# Tuning a nanobody against a DUF6894 domain-containing protein

The target is a DUF6894 domain-containing protein.

Target sequence: MPRYFFNTRIGDELIVDPDGEDLRNPDRAWEVARQMILEVVKSEGTQPALLEAVIEVTDSDGEIVLEFPFTEALLDMPDQSATRH

Starting nanobody, numbered sequentially along the chain: QLQLQESGPGLVKPSETLSLTCTVSGGSVSLSGTFWGWIRQPPGKGLEWIGHIFGSSYPNYNPSLENRVTISVDTSKNQFSLKLSSVTAADTAVYYCARSPVLRPDMLRADVRGQGTLVTVSS

The predicted pose of the binder on its target:
Amino acid sequence: MPRYFFNTRIGDELIVDPDGEDLRNPDRAWEVARQMILEVVKSEGTQPALLEAVIEVTDSDGEIVLEFPFTEALLDMPDQSATRH
Amino acid sequence: QLQLQESGPGLVKPSETLSLTCTVSGGSVSLSGTFWGWIRQPPGKGLEWIGHIFGSSYPNYNPSLENRVTISVDTSKNQFSLKLSSVTAADTAVYYCARSPVLRPDMLRADVRGQGTLVTVSS
Repeated sequence: MPRYFFNTRIGDELIVDPDGEDLRNPDRAWEVARQMILEVVKSEGTQPALLEAVIEVTDSDGEIVLEFPFTEALLDMPDQSATRH
Repeated sequence: QLQLQESGPGLVKPSETLSLTCTVSGGSVSLSGTFWGWIRQPPGKGLEWIGHIFGSSYPNYNPSLENRVTISVDTSKNQFSLKLSSVTAADTAVYYCARSPVLRPDMLRADVRGQGTLVTVSS
């Protein structure tokens, strides 16, 4: 199974995911990223730093396969979606 | 590369306040999207989460300790600290400072951790 890393970019700062997750495909990575954001917001609230944060999901070669803004997970409306690269 | 180093007294008298400092090098304690936290391991027992502070502003504490715990950040010294008040012998442990990225909030699995410092609570 491919391994995906859930990094977070806030401005010029990149917070690297040291663990990664073994997932079948990028669509599963999208679902995992969304759930990770919701869990963080549930525990920490909607802080200003989180509102500008973007998850950069990379594969084991370091290629970005998905960009997921935190604000997208906070909206119940389907008109905003994760961007795949 | 990011490194964490605990410092503080190794011996604290009962009823007093345990005070430890974690010095951050190779990175900034002001880094957004980061949990800076404290964990401990009492002798012969497992690791226990004490608390963390997110983005230098938003503390969360273990409910069993929260009335006695303060975690704070000193950005000018690139440090964060632990104060645990009213200590007893049960607070004797190896104390670790730790860092976790925002999407991995479990400090017990922190990606960066200090080497630990033993604090003994004794008369």

None of these binders was made or tested, so all structures and outcomes are computed predictions.

## 1. Valine 102 to proline

The nanobody's Val102, in CDR3, packs against the target's Thr8 and Val40. What would you expect proline here to do to binding?

Probably weaken it greatly. The variant has no reliable predicted placement on the target. Proline restricts the backbone and removes its amide hydrogen, which may distort the loop.

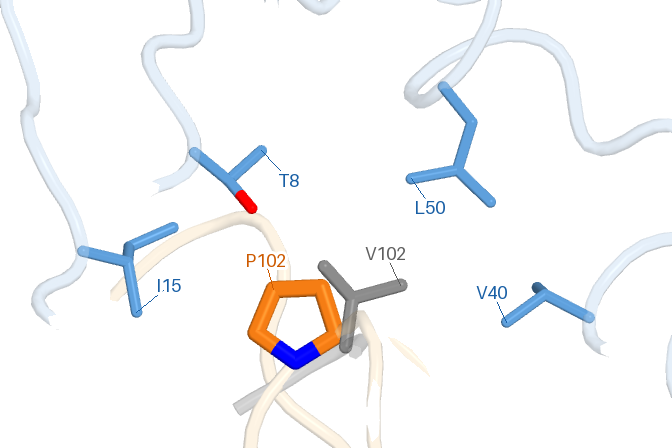
Valine 102 to proline, with the old side chain in gray, the new one in orange, and target residues including Thr8 and Val40 in blue. Dashes in these pictures mark polar contacts in a single prediction; some don't hold up in repeat predictions, and the text doesn't count them.

## 2. Arginine 104 to histidine

Arg104 in CDR3 forms salt bridges with the target's Asp17 and Glu21. Is histidine worth a try?

Probably not; binding is predicted to fall sharply. The bound structure is uncertain, but a shorter, mostly neutral histidine seems unlikely to bridge both acids.

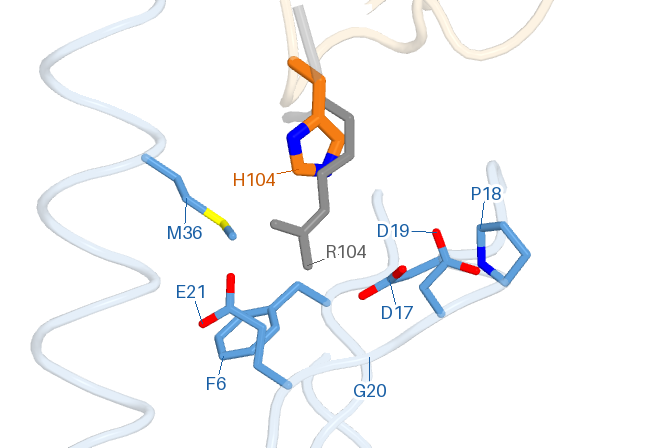
Arginine 104 to histidine, near target residues Asp17, Asp19 and Glu21.

## 3. Serine 32 to phenylalanine

Ser32 in CDR1 rests against the target's Ile10 and makes a backbone hydrogen bond to its Glu13. Is phenylalanine harmful or helpful?

Harmful, according to the prediction. No dependable complex emerges, though a rigid, nonpolar ring may be a poor neighbor for the glutamate.

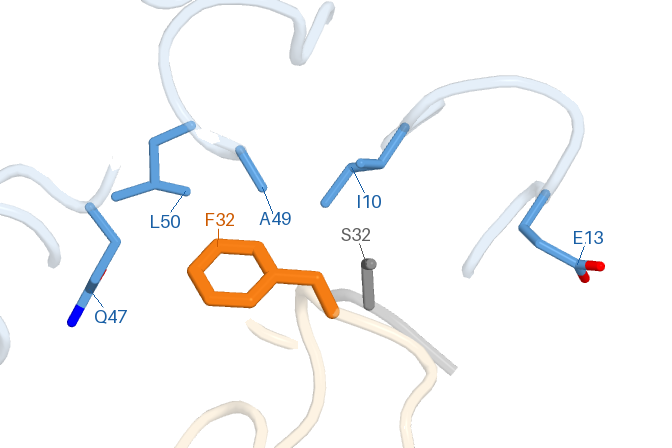
Serine 32 to phenylalanine, near target residues Ile10, Glu13 and Ala49.

## 4. Proline 101 to tryptophan

Pro101 in CDR3 lies against the target's Pro18. If we introduce tryptophan, does binding go down?

Yes, predicted binding drops steeply. The new contacts are unclear; the double ring may be too big for a spot where two prolines meet.

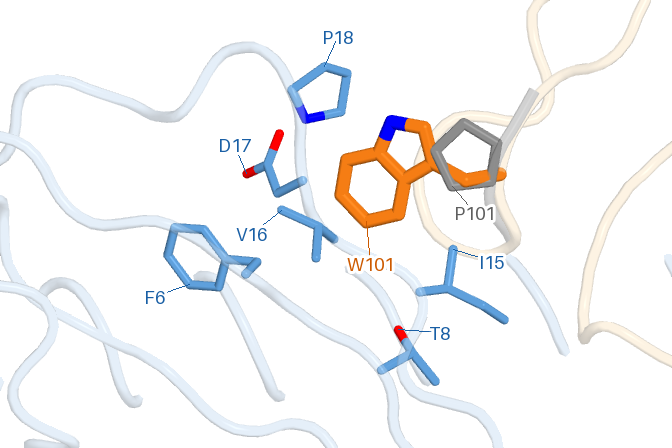
Proline 101 to tryptophan, near target residues Ile15, Val16 and Pro18.

## 5. Proline 101 to valine

What would you expect from the smaller valine in place of Pro101, at that same contact with target Pro18?

Probably weaker binding, and again the nanobody cannot be placed with confidence. Valine is close to proline in size, so the loss suggests that proline's shape or backbone constraint matters too.

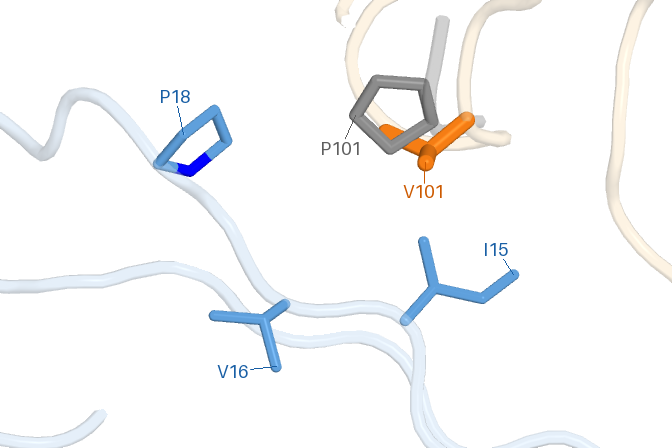
Proline 101 to valine, beside target residues Ile15, Val16 and Pro18.

## 6. Serine 32 to lysine

Back in CDR1, Ser32 touches the target's Ile10 and Glu13. Is lysine worth it?

Not for binding; little change is expected. Lys32 keeps both contacts and adds packing against target Glu13. It forms no salt bridge, which may be why its charge brings no clear benefit.

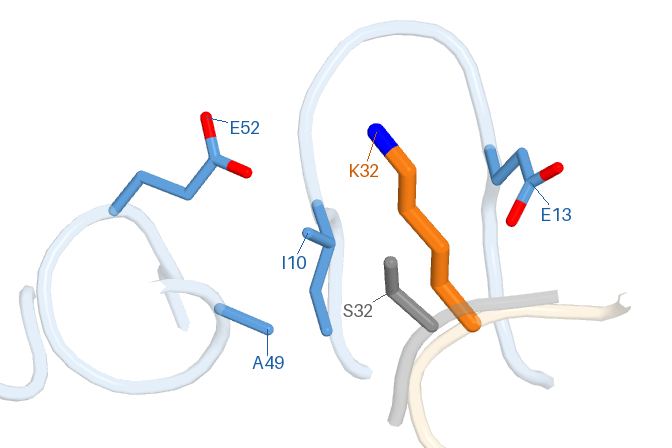
Serine 32 to lysine, with target residues Ile10, Glu13, Ala49 and Glu52.

## 7. Phenylalanine 54 to threonine

Phe54 in CDR2 leans on the target's Gln47 and Leu50. Does threonine help or hurt?

It is predicted to hurt badly, leaving the binding arrangement unresolved. A small polar side chain probably cannot cover the leucine as the broad ring does.

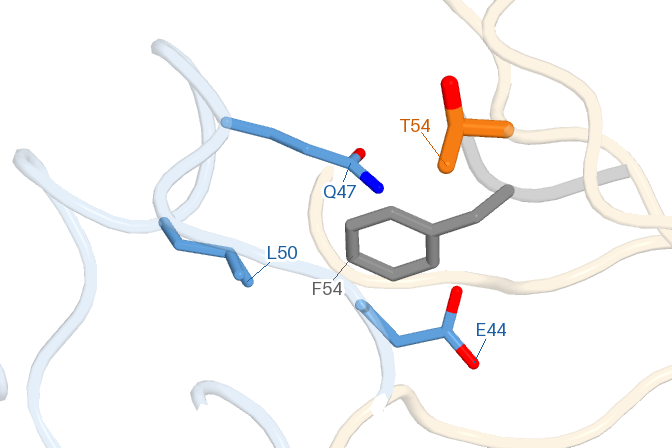
Phenylalanine 54 to threonine, near target residues Glu44, Gln47 and Leu50.

## 8. Arginine 104 to glutamine

If glutamine replaces Arg104, the nanobody's partner for target Asp17 and Glu21, does binding fall?

Yes, the computed loss is large, and no convincing complex results. Glutamine can donate hydrogen bonds but has no charge. Together with histidine, this suggests that the acidic patch needs positive charge, long reach or both.

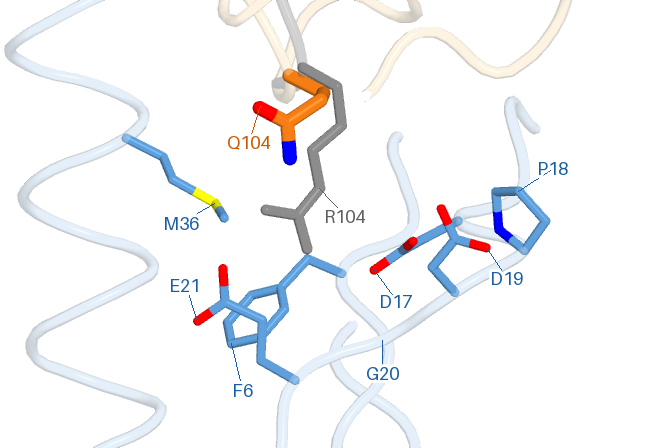
Arginine 104 to glutamine, beside target residues Asp17, Asp19 and Glu21.

## 9. Proline 101 to phenylalanine

What should happen when phenylalanine takes over from Pro101 against the target's Pro18?

Binding is expected to weaken greatly. There is no trustworthy structure to inspect, but both aromatic substitutions cost more than valine, which points to crowding.

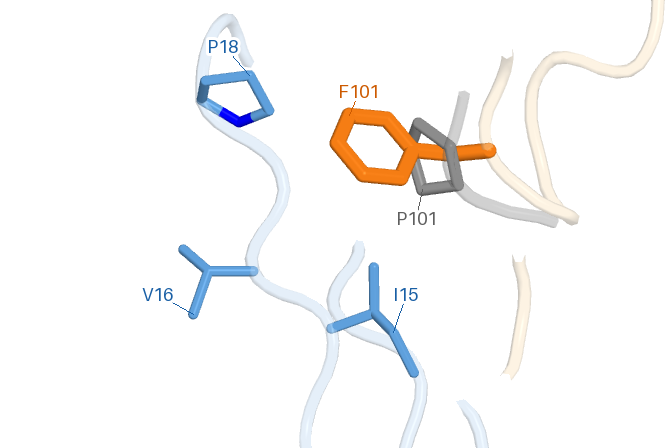
Proline 101 to phenylalanine, with target residues Ile15, Val16 and Pro18.

## 10. Serine 32 to arginine

The nanobody's Ser32 offers packing on target Ile10 and a backbone hydrogen bond to target Glu13. Is arginine worth trying?

Probably, yes. A gain in binding is predicted, and this variant replaces the starting design as the current lead. Arg32 forms salt bridges with the target's Glu13 and Glu52, packs against its Ile10 and Ala49, and hydrogen bonds to the Ile10 backbone. Since lysine makes little difference, the gain likely depends on arginine's broad guanidinium group, which can engage several partners at once.

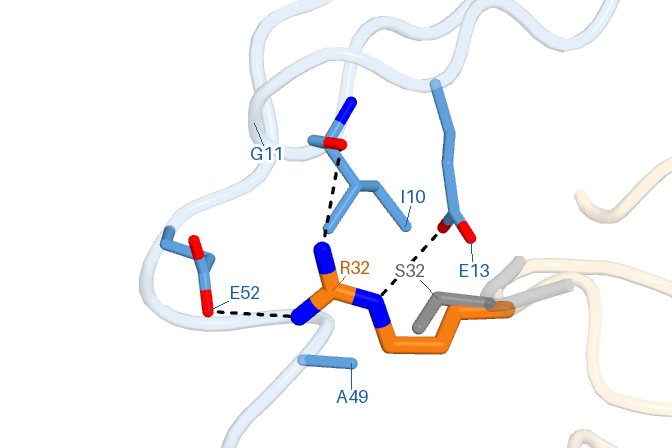
Serine 32 to arginine, among target residues Ile10, Glu13, Ala49 and Glu52.

## 11. Valine 102 to proline, alongside Arg32

In the current lead, Val102 still sits against the target's Thr8 and Val40. Is proline harmful or helpful in this setting?

Very harmful, the prediction says, and the complex is again poorly defined. Arg32 apparently cannot offset whatever proline disturbs in CDR3.

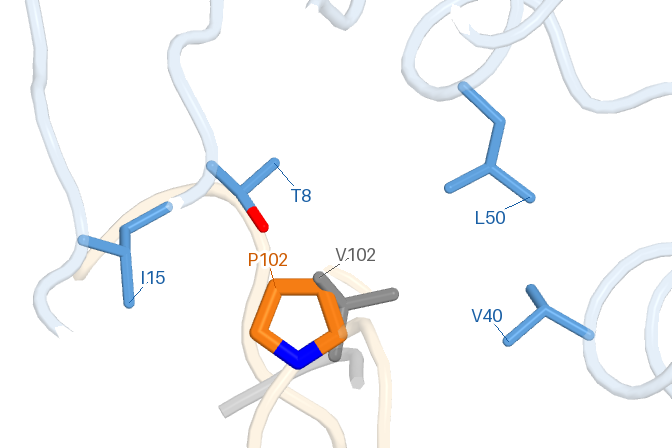
Valine 102 to proline, near target residues Thr8, Ile15, Val40 and Leu50.

## 12. Proline 101 to arginine

The nanobody's Pro101 meets target Pro18, which lies between two aspartates. If we put arginine at 101, does binding go down?

Yes, a steep drop is predicted. The contacts cannot be read reliably, but any attraction to those acids seems outweighed by added bulk or the loss of proline's ring.

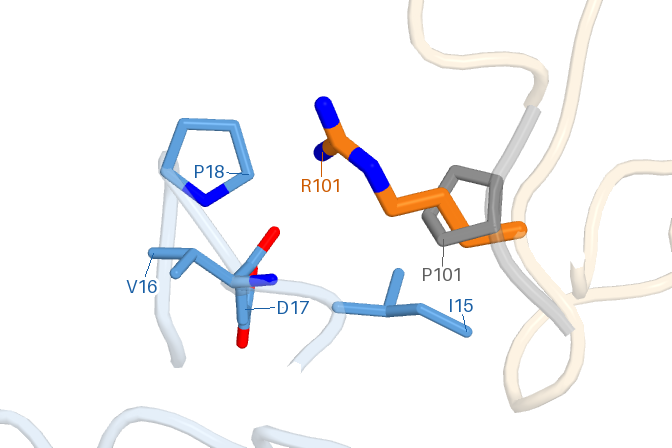
Proline 101 to arginine, beside target residues Ile15, Asp17 and Pro18.

## 13. Leucine 31 to serine

In the current lead, Leu31 of CDR1 packs against the target's Glu13. What would you expect serine to do?

Probably strengthen binding, and the substitution is carried forward with Arg32. Ser31 hydrogen bonds to target Glu13, while Arg32 loses its packing on target Ile10. A hydroxyl plausibly suits the carboxylate better than leucine's hydrocarbon does.

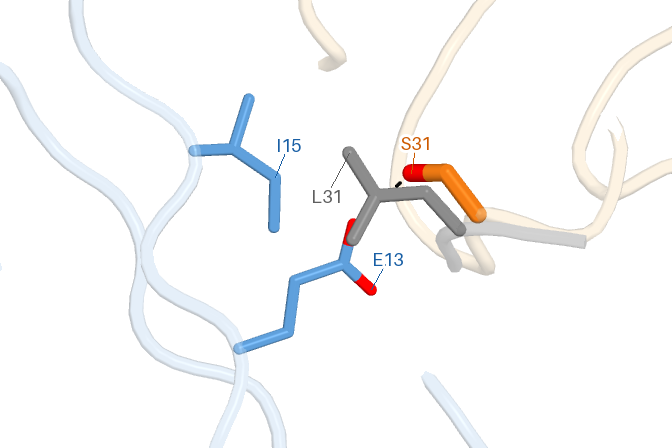
Leucine 31 to serine, next to target residues Glu13 and Ile15.

## 14. Glycine 33 to serine

Gly33 in CDR1 only grazes the target's Ile10, Glu13 and Ile15. Is serine worth adding here?

Probably not; predicted binding falls a long way, with no clear bound geometry. There may be no room for a side chain, or the loop may need backbone angles that favor glycine.

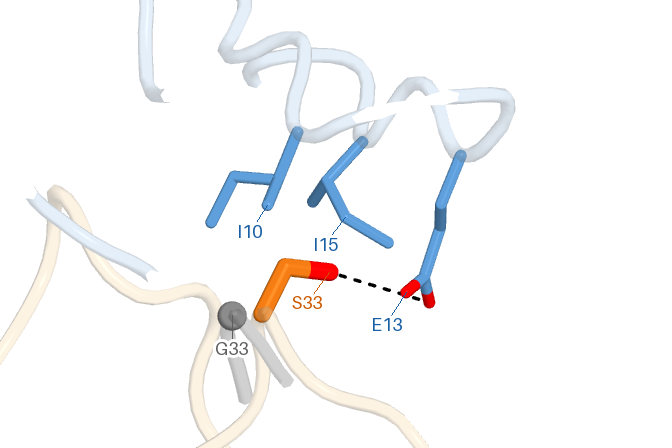
Glycine 33 to serine, near target residues Ile10, Glu13 and Ile15.

## 15. Serine 57 to glycine

Ser57 in CDR2 makes no consistent contact with the target. Would glycine be harmful or helpful?

Helpful, by the prediction, so Gly57 joins Ser31 and Arg32 in the current lead. It merely brushes target Gln47, which does not explain the gain. Extra backbone freedom might let the loop settle more comfortably.

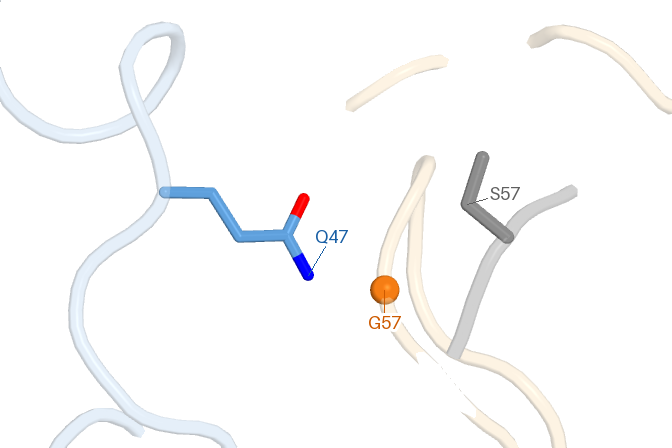
Serine 57 to glycine, near target residue Gln47.

## 16. Serine 31 to tyrosine

The nanobody's Ser31 hydrogen bonds to target Glu13. If tyrosine supplies the hydroxyl instead, does binding drop?

Yes, modelled binding drops sharply. Tyr31 packs against that glutamate without the hydrogen bond, although Arg32 regains a salt bridge to it that is absent in the current lead. The large ring probably holds its hydroxyl too far out.

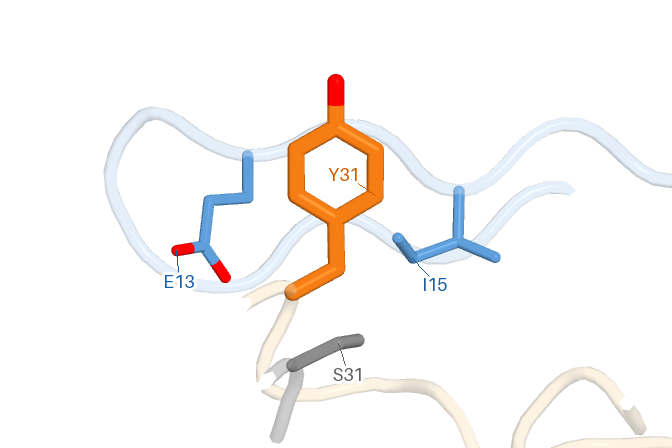
Serine 31 to tyrosine, beside target residues Glu13 and Ile15.

## 17. Serine 31 to arginine

What would you expect if positively charged arginine replaces Ser31, the hydrogen bond partner of the target's acidic Glu13?

Much weaker binding is predicted, and the nanobody's placement becomes uncertain. With leucine and tyrosine also trailing serine, small size seems to matter more here than complementary charge.

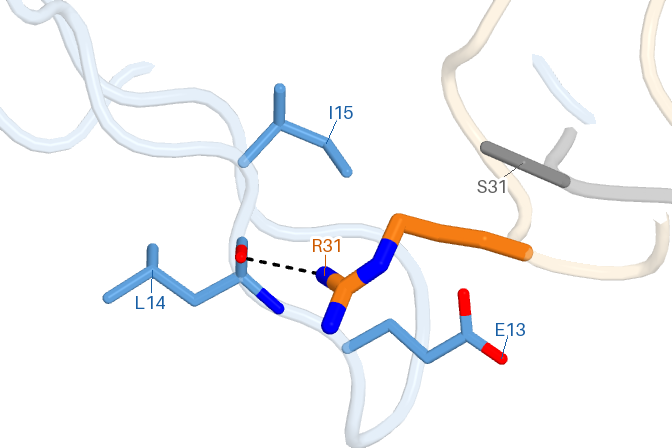
Serine 31 to arginine, near target residues Glu13, Leu14 and Ile15.

## What this target wants from a binder

The best design overall is variant 15, combining leucine 31 to serine, serine 32 to arginine and serine 57 to glycine. It is predicted to bind far better than the starting nanobody, with a confidently modelled interface.

Final sequence: QLQLQESGPGLVKPSETLSLTCTVSGGSVSSRGTFWGWIRQPPGKGLEWIGHIFGSGYPNYNPSLENRVTISVDTSKNQFSLKLSSVTAADTAVYYCARSPVLRPDMLRADVRGQGTLVTVSS

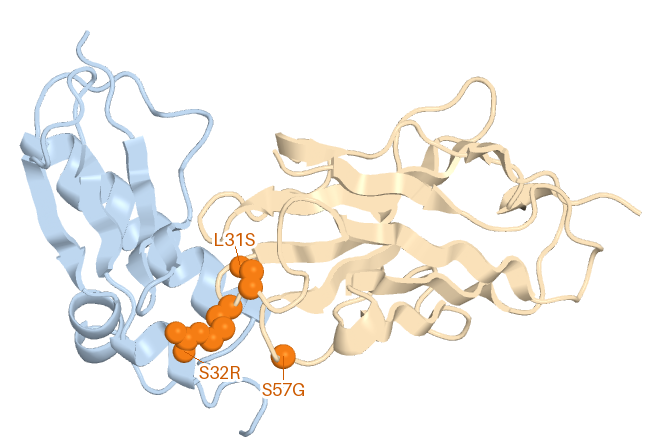
The whole final complex, with the target in pale blue, the nanobody in pale orange and side chains that differ from the start as orange spheres.

In CDR1, the predictions favor a small hydrogen bond donor at 31 for target Glu13, arginine at 32 and glycine at 33. In the final model, Arg32 pairs with the target's Glu52, touches its Ala49 and makes a backbone hydrogen bond to its Glu13.

In CDR2, they favor glycine at 57 and the aromatic Phe54 against target Glu44, Gln47 and Leu50. The nanobody's His52 and Asn60 hydrogen bond to that glutamate, its Phe35 packs against it, and its Ser56 hydrogen bonds to the glutamine, though no variant probes these four positions.

In CDR3, they favor compact Pro101 against target Pro18, Val102 against target Thr8 and Val40, and long, positive Arg104 among target Asp17, Asp19 and Glu21. The nanobody's Leu103, never varied, covers a hydrophobic patch formed by target Phe6, Met36 and Ile55.

The predictions argue against bulky side chains at nanobody positions 31 and 101, phenylalanine at 32, serine at 33, a small polar residue at 54, proline at 102 and a shorter, neutral residue at 104.